# A nanobody against the N-terminal domain of a LysR-family regulator

## The site around the helix tyrosine

A tyrosine on the first helix of the target stood at the center of this interface, its ring exposed to the binder and flanked by lysines. The target was a LysR-family transcriptional regulator from Bacillota, shown here as what may be one domain of the full protein; members of this family are bacterial proteins that bind DNA. The binder was a nanobody, a single antibody domain that makes contact mainly through three loops, CDR1, CDR2 and CDR3.

Target: MNLDYLKSFYVTVKCNSISKAAKQLHLTQPGLSMQIQNLEDEVGAKLLIRSNKGVELTEEGKIVFEHATTMLSIQKNIKRSIKDLEKSKKTLSIVACKSLGEYVLPCSLYTFKEIYTDVGVK

Starting binder: QVQLQESGGGLVQAGGSLRLSCAASGSVSSLDLMTWYRQAPGKQREWVATMNTDGGTFYASSVEGRFTLSRDNAKNTVYLQMNSLKPEDTAVYYCNLFYEEDFYWGQGTQVTVSS

Folding the sequences together gives this model.
Amino acid sequence: MNLDYLKSFYVTVKCNSISKAAKQLHLTQPGLSMQIQNLEDEVGAKLLIRSNKGVELTEEGKIVFEHATTMLSIQKNIKRSIKDLEKSKKTLSIVACKSLGEYVLPCSLYTFKEIYTDVGVK
Amino acid sequence: QVQLQESGGGLVQAGGSLRLSCAASGSVSSLDLMTWYRQAPGKQREWVATMNTDGGTFYASSVEGRFTLSRDNAKNTVYLQMNSLKPEDTAVYYCNLFYEEDFYWGQGTQVTVSS
Repeated sequence: MNLDYLKSFYVTVKCNSISKAAKQLHLTQPGLSMQIQNLEDEVGAKLLIRSNKGVELTEEGKIVFEHATTMLSIQKNIKRSIKDLEKSKKTLSIVACKSLGEYVLPCSLYTFKEIYTDVGVK
Repeated sequence: QVQLQESGGGLVQAGGSLRLSCAASGSVSSLDLMTWYRQAPGKQREWVATMNTDGGTFYASSVEGRFTLSRDNAKNTVYLQMNSLKPEDTAVYYCNLFYEEDFYWGQGTQVTVSS
């Protein structure tokens, strides 16, 4: 599953318009339409239908949309977890430099690991 | 930062109605994409309904015709009117906001429909 194409589908549903979604995604309208078509080819079904009121989801489109929030959220959480790991390394270095009692480090590291695990899981 | 708060859950008899609210607060200027999910015990979270930026609405087949989305932009709040409730609608209902490329979740509100 191409997550960039899934995001393009998701933002199109959000904007209710291919032209508005293309603008937000910094794509041309043909470019966005091609990404949606590529997603549709990958799953083997039409997902979107243009209507006089914007866009509508097919039944297959509803299935993809139902899971798209979770997939895109997980992608976002992975990126955030990597950034939080870099922060944890910087904080650990500062604590190690300032601490008179090196044995305090295990408690502090455990605390950051608990916070990091909660953010990364979600 | 954006925070979501659901309210309006409770216990209701089959055939009854409830109205859920999802209020967004903090650094939010518009409701971009508001989605309701629900999770029953022992089941995966399932999509219920979505309202997009223009107020277009989409519903899961299991709730279409019974549930209706509306919103109050002045209060940054989306409402889920749930009519003709069935025991299978029993779940924790969660709202999600997709805003400025980030996802925000509420803590959920319990809906229990007795037979």

Residues were numbered sequentially along each chain. The tyrosine was target Y10. In the starting model, binder residues L33 (CDR1), F98 and F103 (both CDR3) lay against it. Around this greasy center the target was strongly basic, with K7, K14, K20, K76 and R80 all within reach of acidic side chains on the binder.

Structures and gains or losses in binding alike were computed, not measured. Each round altered the best design so far, called the parent, and an edit was carried forward only if it was predicted to improve on that parent.

## The CDR2 flank and the helix-facing loops

The first round tested F58L in CDR2. My read on F58L: probably a loss in affinity. In the parent, F58 packed against target V13, E56 and L57, whereas L58 kept only L57. The D32 salt bridge with K14 and the backbone hydrogen bond from Y59 to K62 also disappeared from the model. Leucine is smaller than phenylalanine and has no ring, which probably left this patch less well covered.

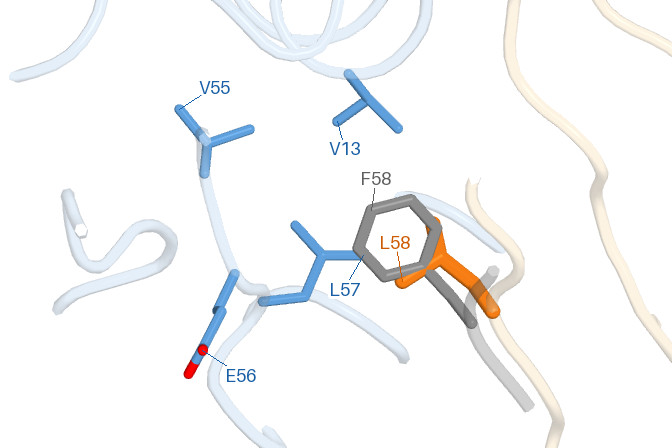
Close-up of F58L, with the old side chain in gray, the new one in orange and target residues V13, V55, E56 and L57 in blue. Here and below, any dashes link polar atoms that lie close in one sampled model; the discussion ignores those that don't recur across predictions.

The next round combined L33Y/D102Y/F103P. With these edits in place, binding was predicted to fall steeply, and the model no longer settled on a trustworthy arrangement. In the parent, L33 packed on target Y10, K14 and F65, D102 formed salt bridges with K76 and R80, and F103 lay against Y10, T69, L72 and S73. The set gave up an acid facing two basic residues and a ring facing a largely nonpolar surface, either of which could plausibly have hurt. The round could not divide the blame.

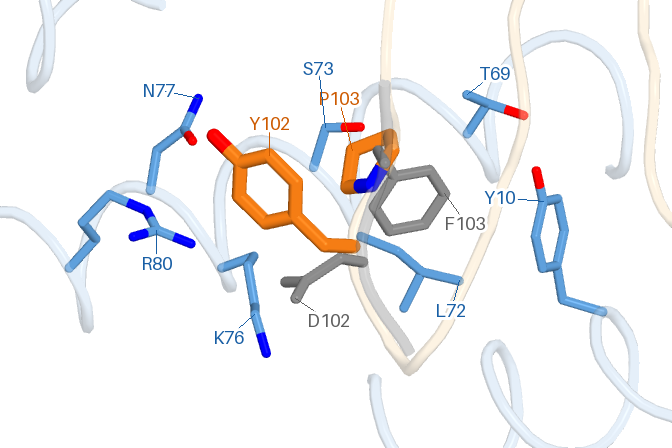
Close-up of F103P and D102Y laid onto the earlier design's pose, with target residues Y10, T69, L72, S73, K76, N77 and R80.

T35D followed, in CDR1. Affinity for the target following T35D, with the parent as reference, was predicted to decrease sharply. T35 had made only slight contact with target F65, and the variant could not be placed reliably. An aspartate brings a negative charge toward a nonpolar ring, a likely mismatch, though so small a contact did not by itself account for so large a drop.

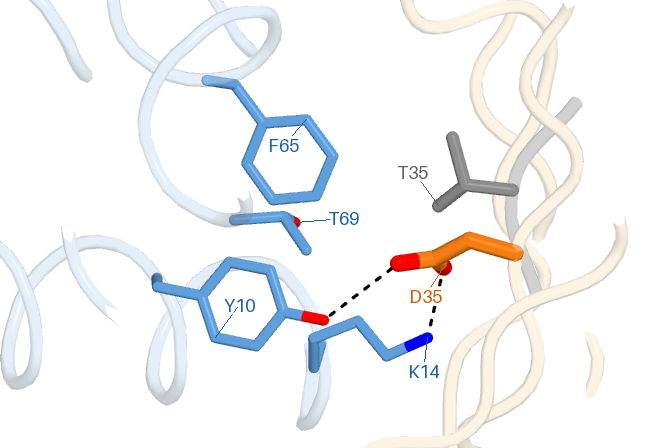
Close-up of T35D, with target residues Y10, K14, F65 and T69.

## The CDR3 rings and the CDR1 acid

F98Y altered a CDR3 ring. According to the structural model, F98Y increased binding to the target, and it was carried forward into the parent. Both the old phenylalanine and the new tyrosine packed on target Y10 and K14, so the listed contacts did not explain the gain. The added hydroxyl may simply have suited a partly polar setting beside a lysine.

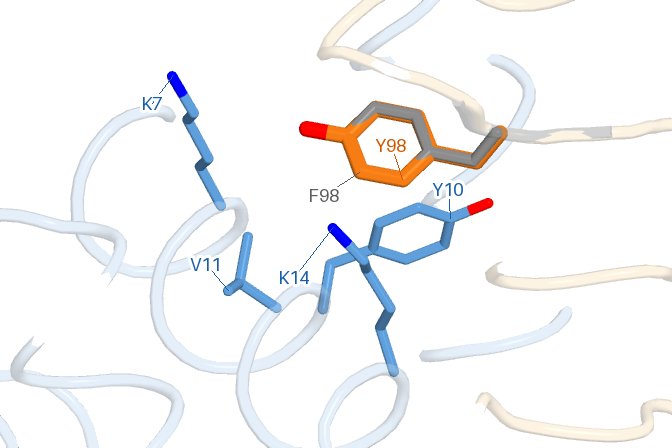
Close-up of F98Y, with target residues K7, Y10, V11 and K14.

The same kind of swap was then made at the neighboring ring, F103Y. The F103Y variant's predicted affinity probably sank below the parent's. Y103 still packed on target Y10, L72 and S73, but it exchanged T69 for K76. Elsewhere, the model lost the D32 salt bridge with K14 and the Y37 hydrogen bond to the backbone of E66. The extra hydroxyl was probably less welcome here, where the parent's ring was purely nonpolar.

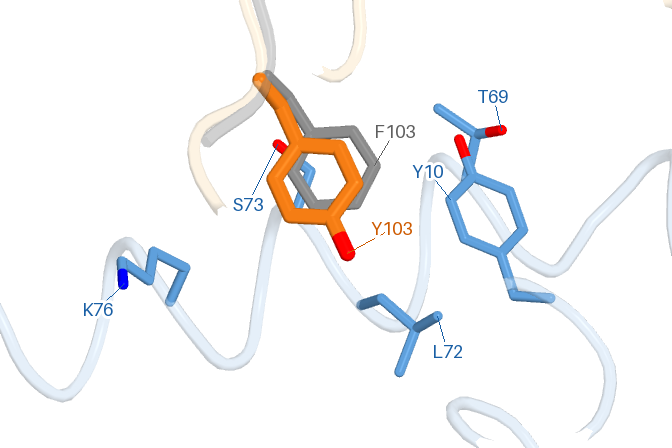
Close-up of F103Y, with target residues Y10, T69, L72, S73 and K76.

D32L replaced the acid in CDR1. Carrying D32L, the binder was predicted to bind far worse than the parent. D32 had both packed on target K14 and paired with it in a salt bridge. Leucine cannot make that charge pairing, which probably contributed to the loss. No dependable placement emerged for the variant.

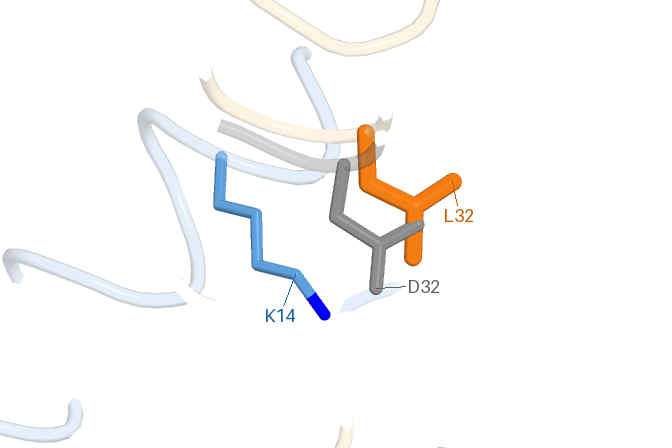
Close-up of D32L, with target residue K14.

Next came T53N/Y98L/F103R, spanning CDR2 and CDR3. My read on this set: probably a loss in affinity, and a large one. In the parent, T53 hydrogen-bonded to the backbone of target K14 and shared a backbone-to-backbone hydrogen bond with it, Y98 packed on Y10 and K14, and F103 covered Y10, T69, L72 and S73. The edited complex had no well-defined pose. Losing both CDR3 rings probably weakened the cover over Y10, but the three edits could not be separated here.

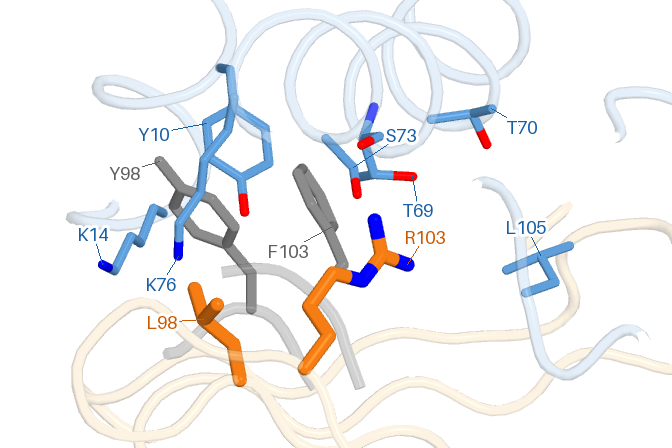
Close-up of F103R and Y98L, with target residues Y10, K14, T69, T70, S73, K76 and L105.

L33I was a much subtler change in CDR1. With L33I in place, binding was nonetheless predicted to fall steeply. L33 had packed on target Y10, K14 and F65, and the model offered no convincing position for I33. Leucine and isoleucine are equally greasy and alike in size, so the difference may lie in shape; the contacts did not explain why the penalty was so large.

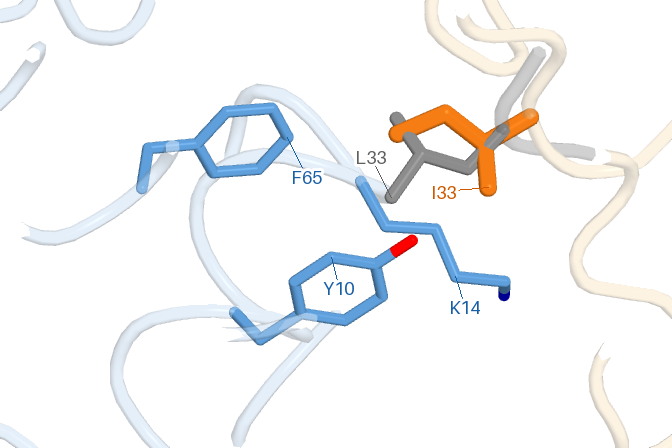
Close-up of L33I, with target residues Y10, K14 and F65.

## The CDR2 loop, CDR3 and the basic helix

N52T/D54H/Y59S altered CDR2 at three places. Affinity following these edits, with the parent as reference, was predicted to decrease sharply. N52 had hydrogen-bonded to the backbone of target V13 and packed on K14 and N16; T52 kept only K14. D54 had packed on N16 and formed a salt bridge with K20; H54 retained a hydrogen bond to K20. S59 preserved the backbone hydrogen bond to K62. Beyond the edited positions, D32 lost its contacts with K14 and L33 lost its packing on Y10, while L33 gained a backbone hydrogen bond to K14 and T53 packed on C15. The loss of polar and charged pairing was a plausible cause, but no single edit could be held responsible.

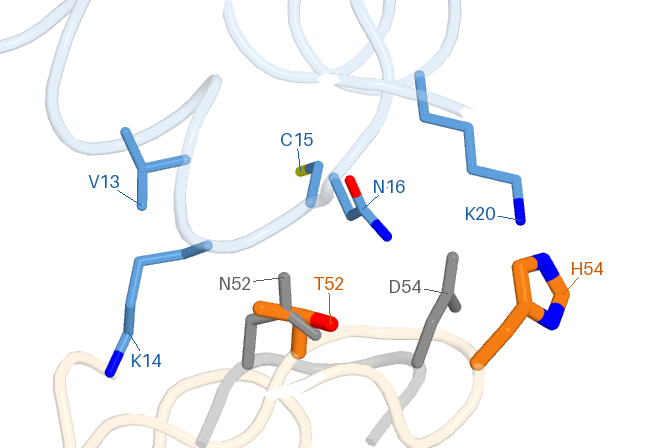
Close-up of N52T and D54H, with target residues V13, K14, C15, N16 and K20.

N96D changed a CDR3 residue that had only grazed target Y10 and T69. According to the structural model, N96D decreased binding to the target, and by a wide margin. The two side chains are nearly the same size, so the new negative charge is the likeliest suspect. The parent's contacts did not explain the scale of the loss, and the variant's pose was too uncertain to help.

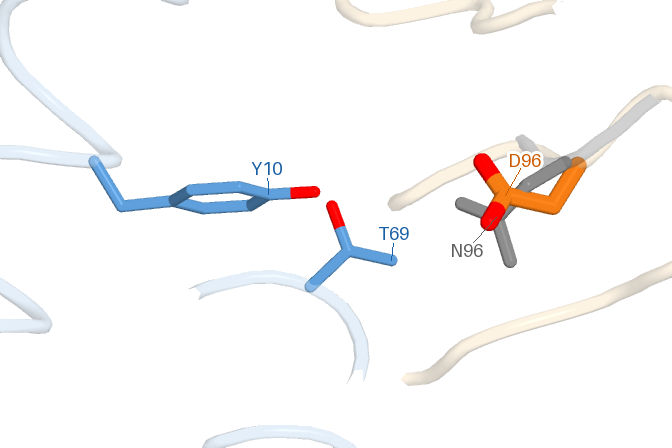
Close-up of N96D laid onto the earlier design's pose, with target residues Y10 and T69.

D32K returned to the CDR1 acid and reversed its charge. The D32K variant's predicted affinity probably sank far below the parent's. Where D32 had packed on target K14 and formed a salt bridge with it, a lysine would set like charge against like, a probable source of repulsion. The model did not resolve a stable arrangement.

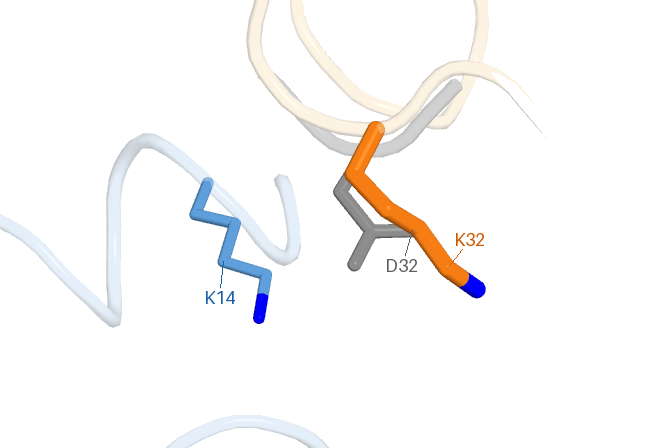
Close-up of D32K, with target residue K14.

F103R then tested, alone, an edit seen earlier in a group. Carrying F103R, the binder was predicted to bind far worse than the parent. The phenylalanine had packed on target Y10, T69, L72 and S73; the arginine found no reliable place. A charged, flexible chain was probably a poor substitute for a nonpolar ring on this surface.

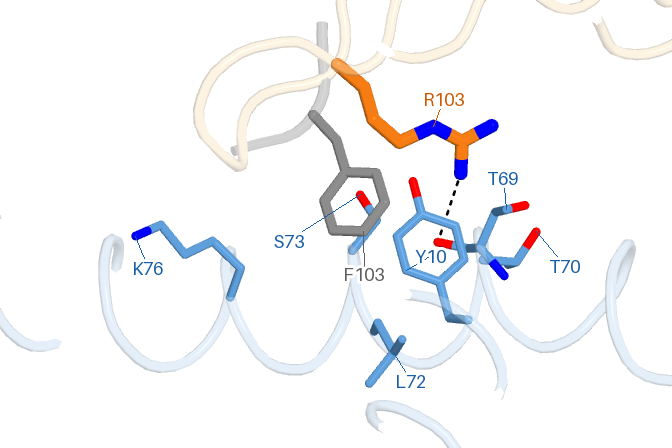
Close-up of F103R, with target residues Y10, T69, T70, L72, S73 and K76.

F58Y kept the ring at the CDR2 flank and added a hydroxyl. My read on F58Y: probably no real difference in affinity, and the parent stayed as it was. Y58 packed on target V13, E56 and L57 just as F58 had, and gained a hydrogen bond to the backbone of V55. The model also lost the salt bridge between D32 and K14, which may have offset that gain.

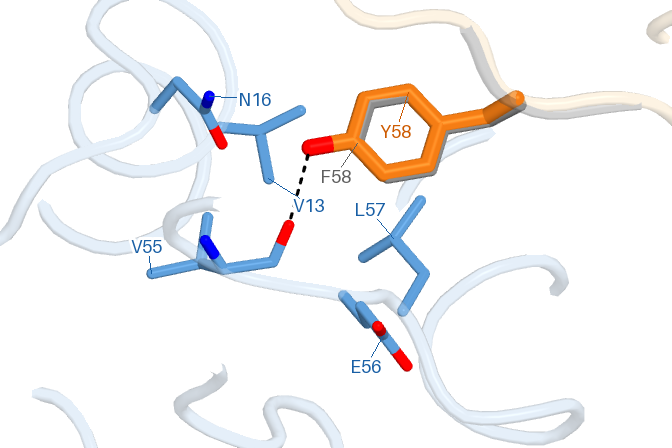
Close-up of F58Y, with target residues V13, N16, V55, E56 and L57.

E101G removed an acidic side chain from CDR3. With E101G in place, binding was predicted to fall. E101 had formed a salt bridge with target K7; G101 could not, though its backbone hydrogen bond to K76 remained. The D32 salt bridge with K14 was absent as well. The missing charge opposite K7 was the likelier reason, since F58Y had lost the same D32 pairing without a predicted penalty.

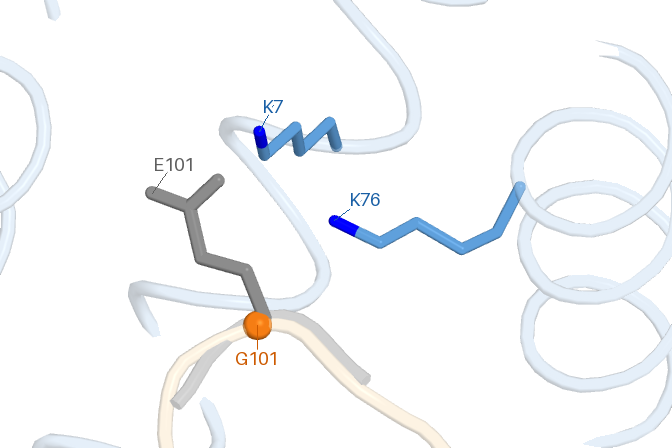
Close-up of E101G, with target residues K7 and K76.

Y98L also revisited an edit from a group, this time at the CDR3 tyrosine. Affinity following Y98L, with the parent as reference, was predicted to decrease sharply. Y98 had packed on target Y10 and K14, and L98 could not be positioned with confidence. Leucine has no aromatic ring to set against them, a probable weakness.

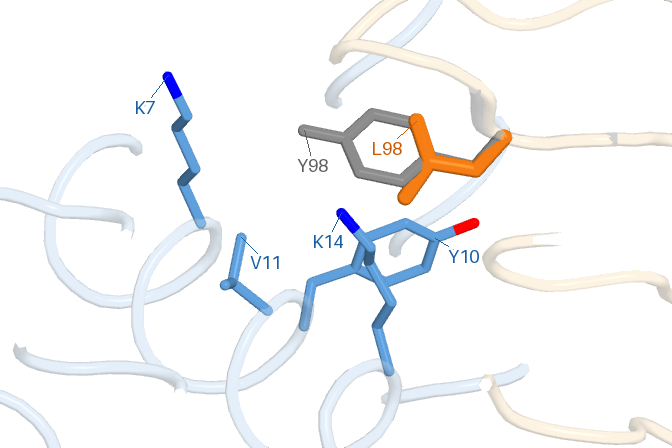
Close-up of Y98L laid onto the earlier design's pose, with target residues K7, Y10, V11 and K14.

## The CDR2 tip and its neighbors

G56R put a long basic side chain where the parent had no steady contact. According to the structural model, G56R increased binding to the target, and it joined the parent. R56 packed on target K53, hydrogen-bonded to the backbone of K53 and V55, and formed a salt bridge with E56. Arginine's reach and positive charge probably let it use a polar edge that glycine had left empty.

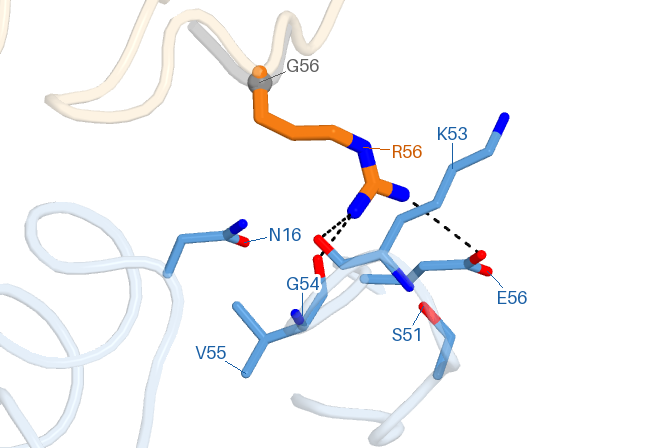
Close-up of G56R, with target residues N16, S51, K53, G54, V55 and E56.

D32P was another replacement of the CDR1 acid. The D32P variant's predicted affinity probably sank far below the parent's. In this parent, D32 packed on target K14 without a modelled salt bridge; P32 made no lasting contact. New packing of T53 on K14 and of Y98 on V11 did not compensate. Losing a negative charge near a lysine was again a plausible cause.

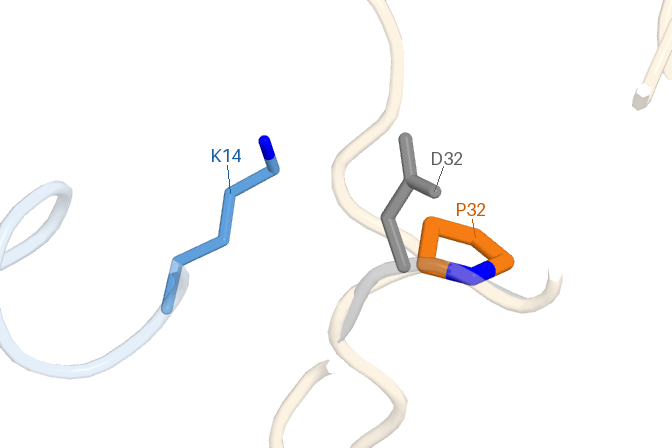
Close-up of D32P, with target residue K14.

T53E/D54A/E100D combined two CDR2 edits with one in CDR3. Carrying all three, the binder was predicted to bind better than the parent, and the set was carried forward. E53 kept the backbone-to-backbone hydrogen bond with target K14, packed on K14 and C15, and added a salt bridge with K14. A54 still packed on N16 but gave up D54's hydrogen bond to N16 and its salt bridge with K20. Neither E100 nor D100 made a steady contact. The new acid beside K14 probably helped, though no variant isolated it.

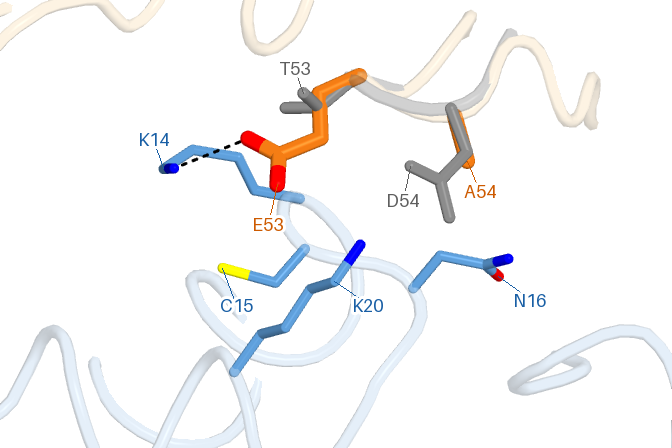
Close-up of T53E and D54A, with target residues K14, C15, N16 and K20.

## The resulting interface

The best design carried T53E/D54A/G56R/F98Y/E100D relative to the start, and was predicted to bind far better than it.

Best design: QVQLQESGGGLVQAGGSLRLSCAASGSVSSLDLMTWYRQAPGKQREWVATMNEAGRTFYASSVEGRFTLSRDNAKNTVYLQMNSLKPEDTAVYYCNLYYDEDFYWGQGTQVTVSS

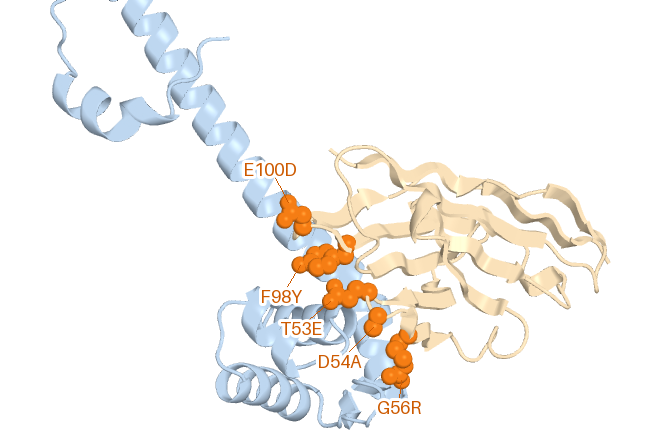
The whole final complex, with the target in pale blue, the binder in pale orange and the side chains that differ from the start as orange spheres.

## What this target wants from a binder

The predictions favored a greasy, aromatic center within a ring of well-placed charges. Facing target Y10, position 98 favored tyrosine over phenylalanine, and leucine fared badly. Position 103 favored phenylalanine: tyrosine cost some predicted binding and arginine much more, while proline was tried only in company. Position 33, against Y10, K14 and F65, favored leucine, with even isoleucine disfavored. At position 58, by V13 and L57, either phenylalanine or tyrosine served, but leucine did not.

The target's lysines called for acids. Aspartate at position 32, near K14, outperformed leucine, lysine and proline, and glutamate at 101, opposite K7, outperformed glycine. Glutamate at 53 probably added to the pull on K14, but it arrived with other edits. The same set gave up the acid at 54, so the K20 salt bridge seemed dispensable in that setting. At position 56, arginine was favored beside K53, V55 and E56.

More acid was not always better: aspartate at 35 or 96, near F65 or Y10 and T69, was strongly disfavored. Nor did the predictions support a positive charge at 32 or 103. The separate roles of positions 52, 59, 100 and 102 remained open, because they were altered only in combination.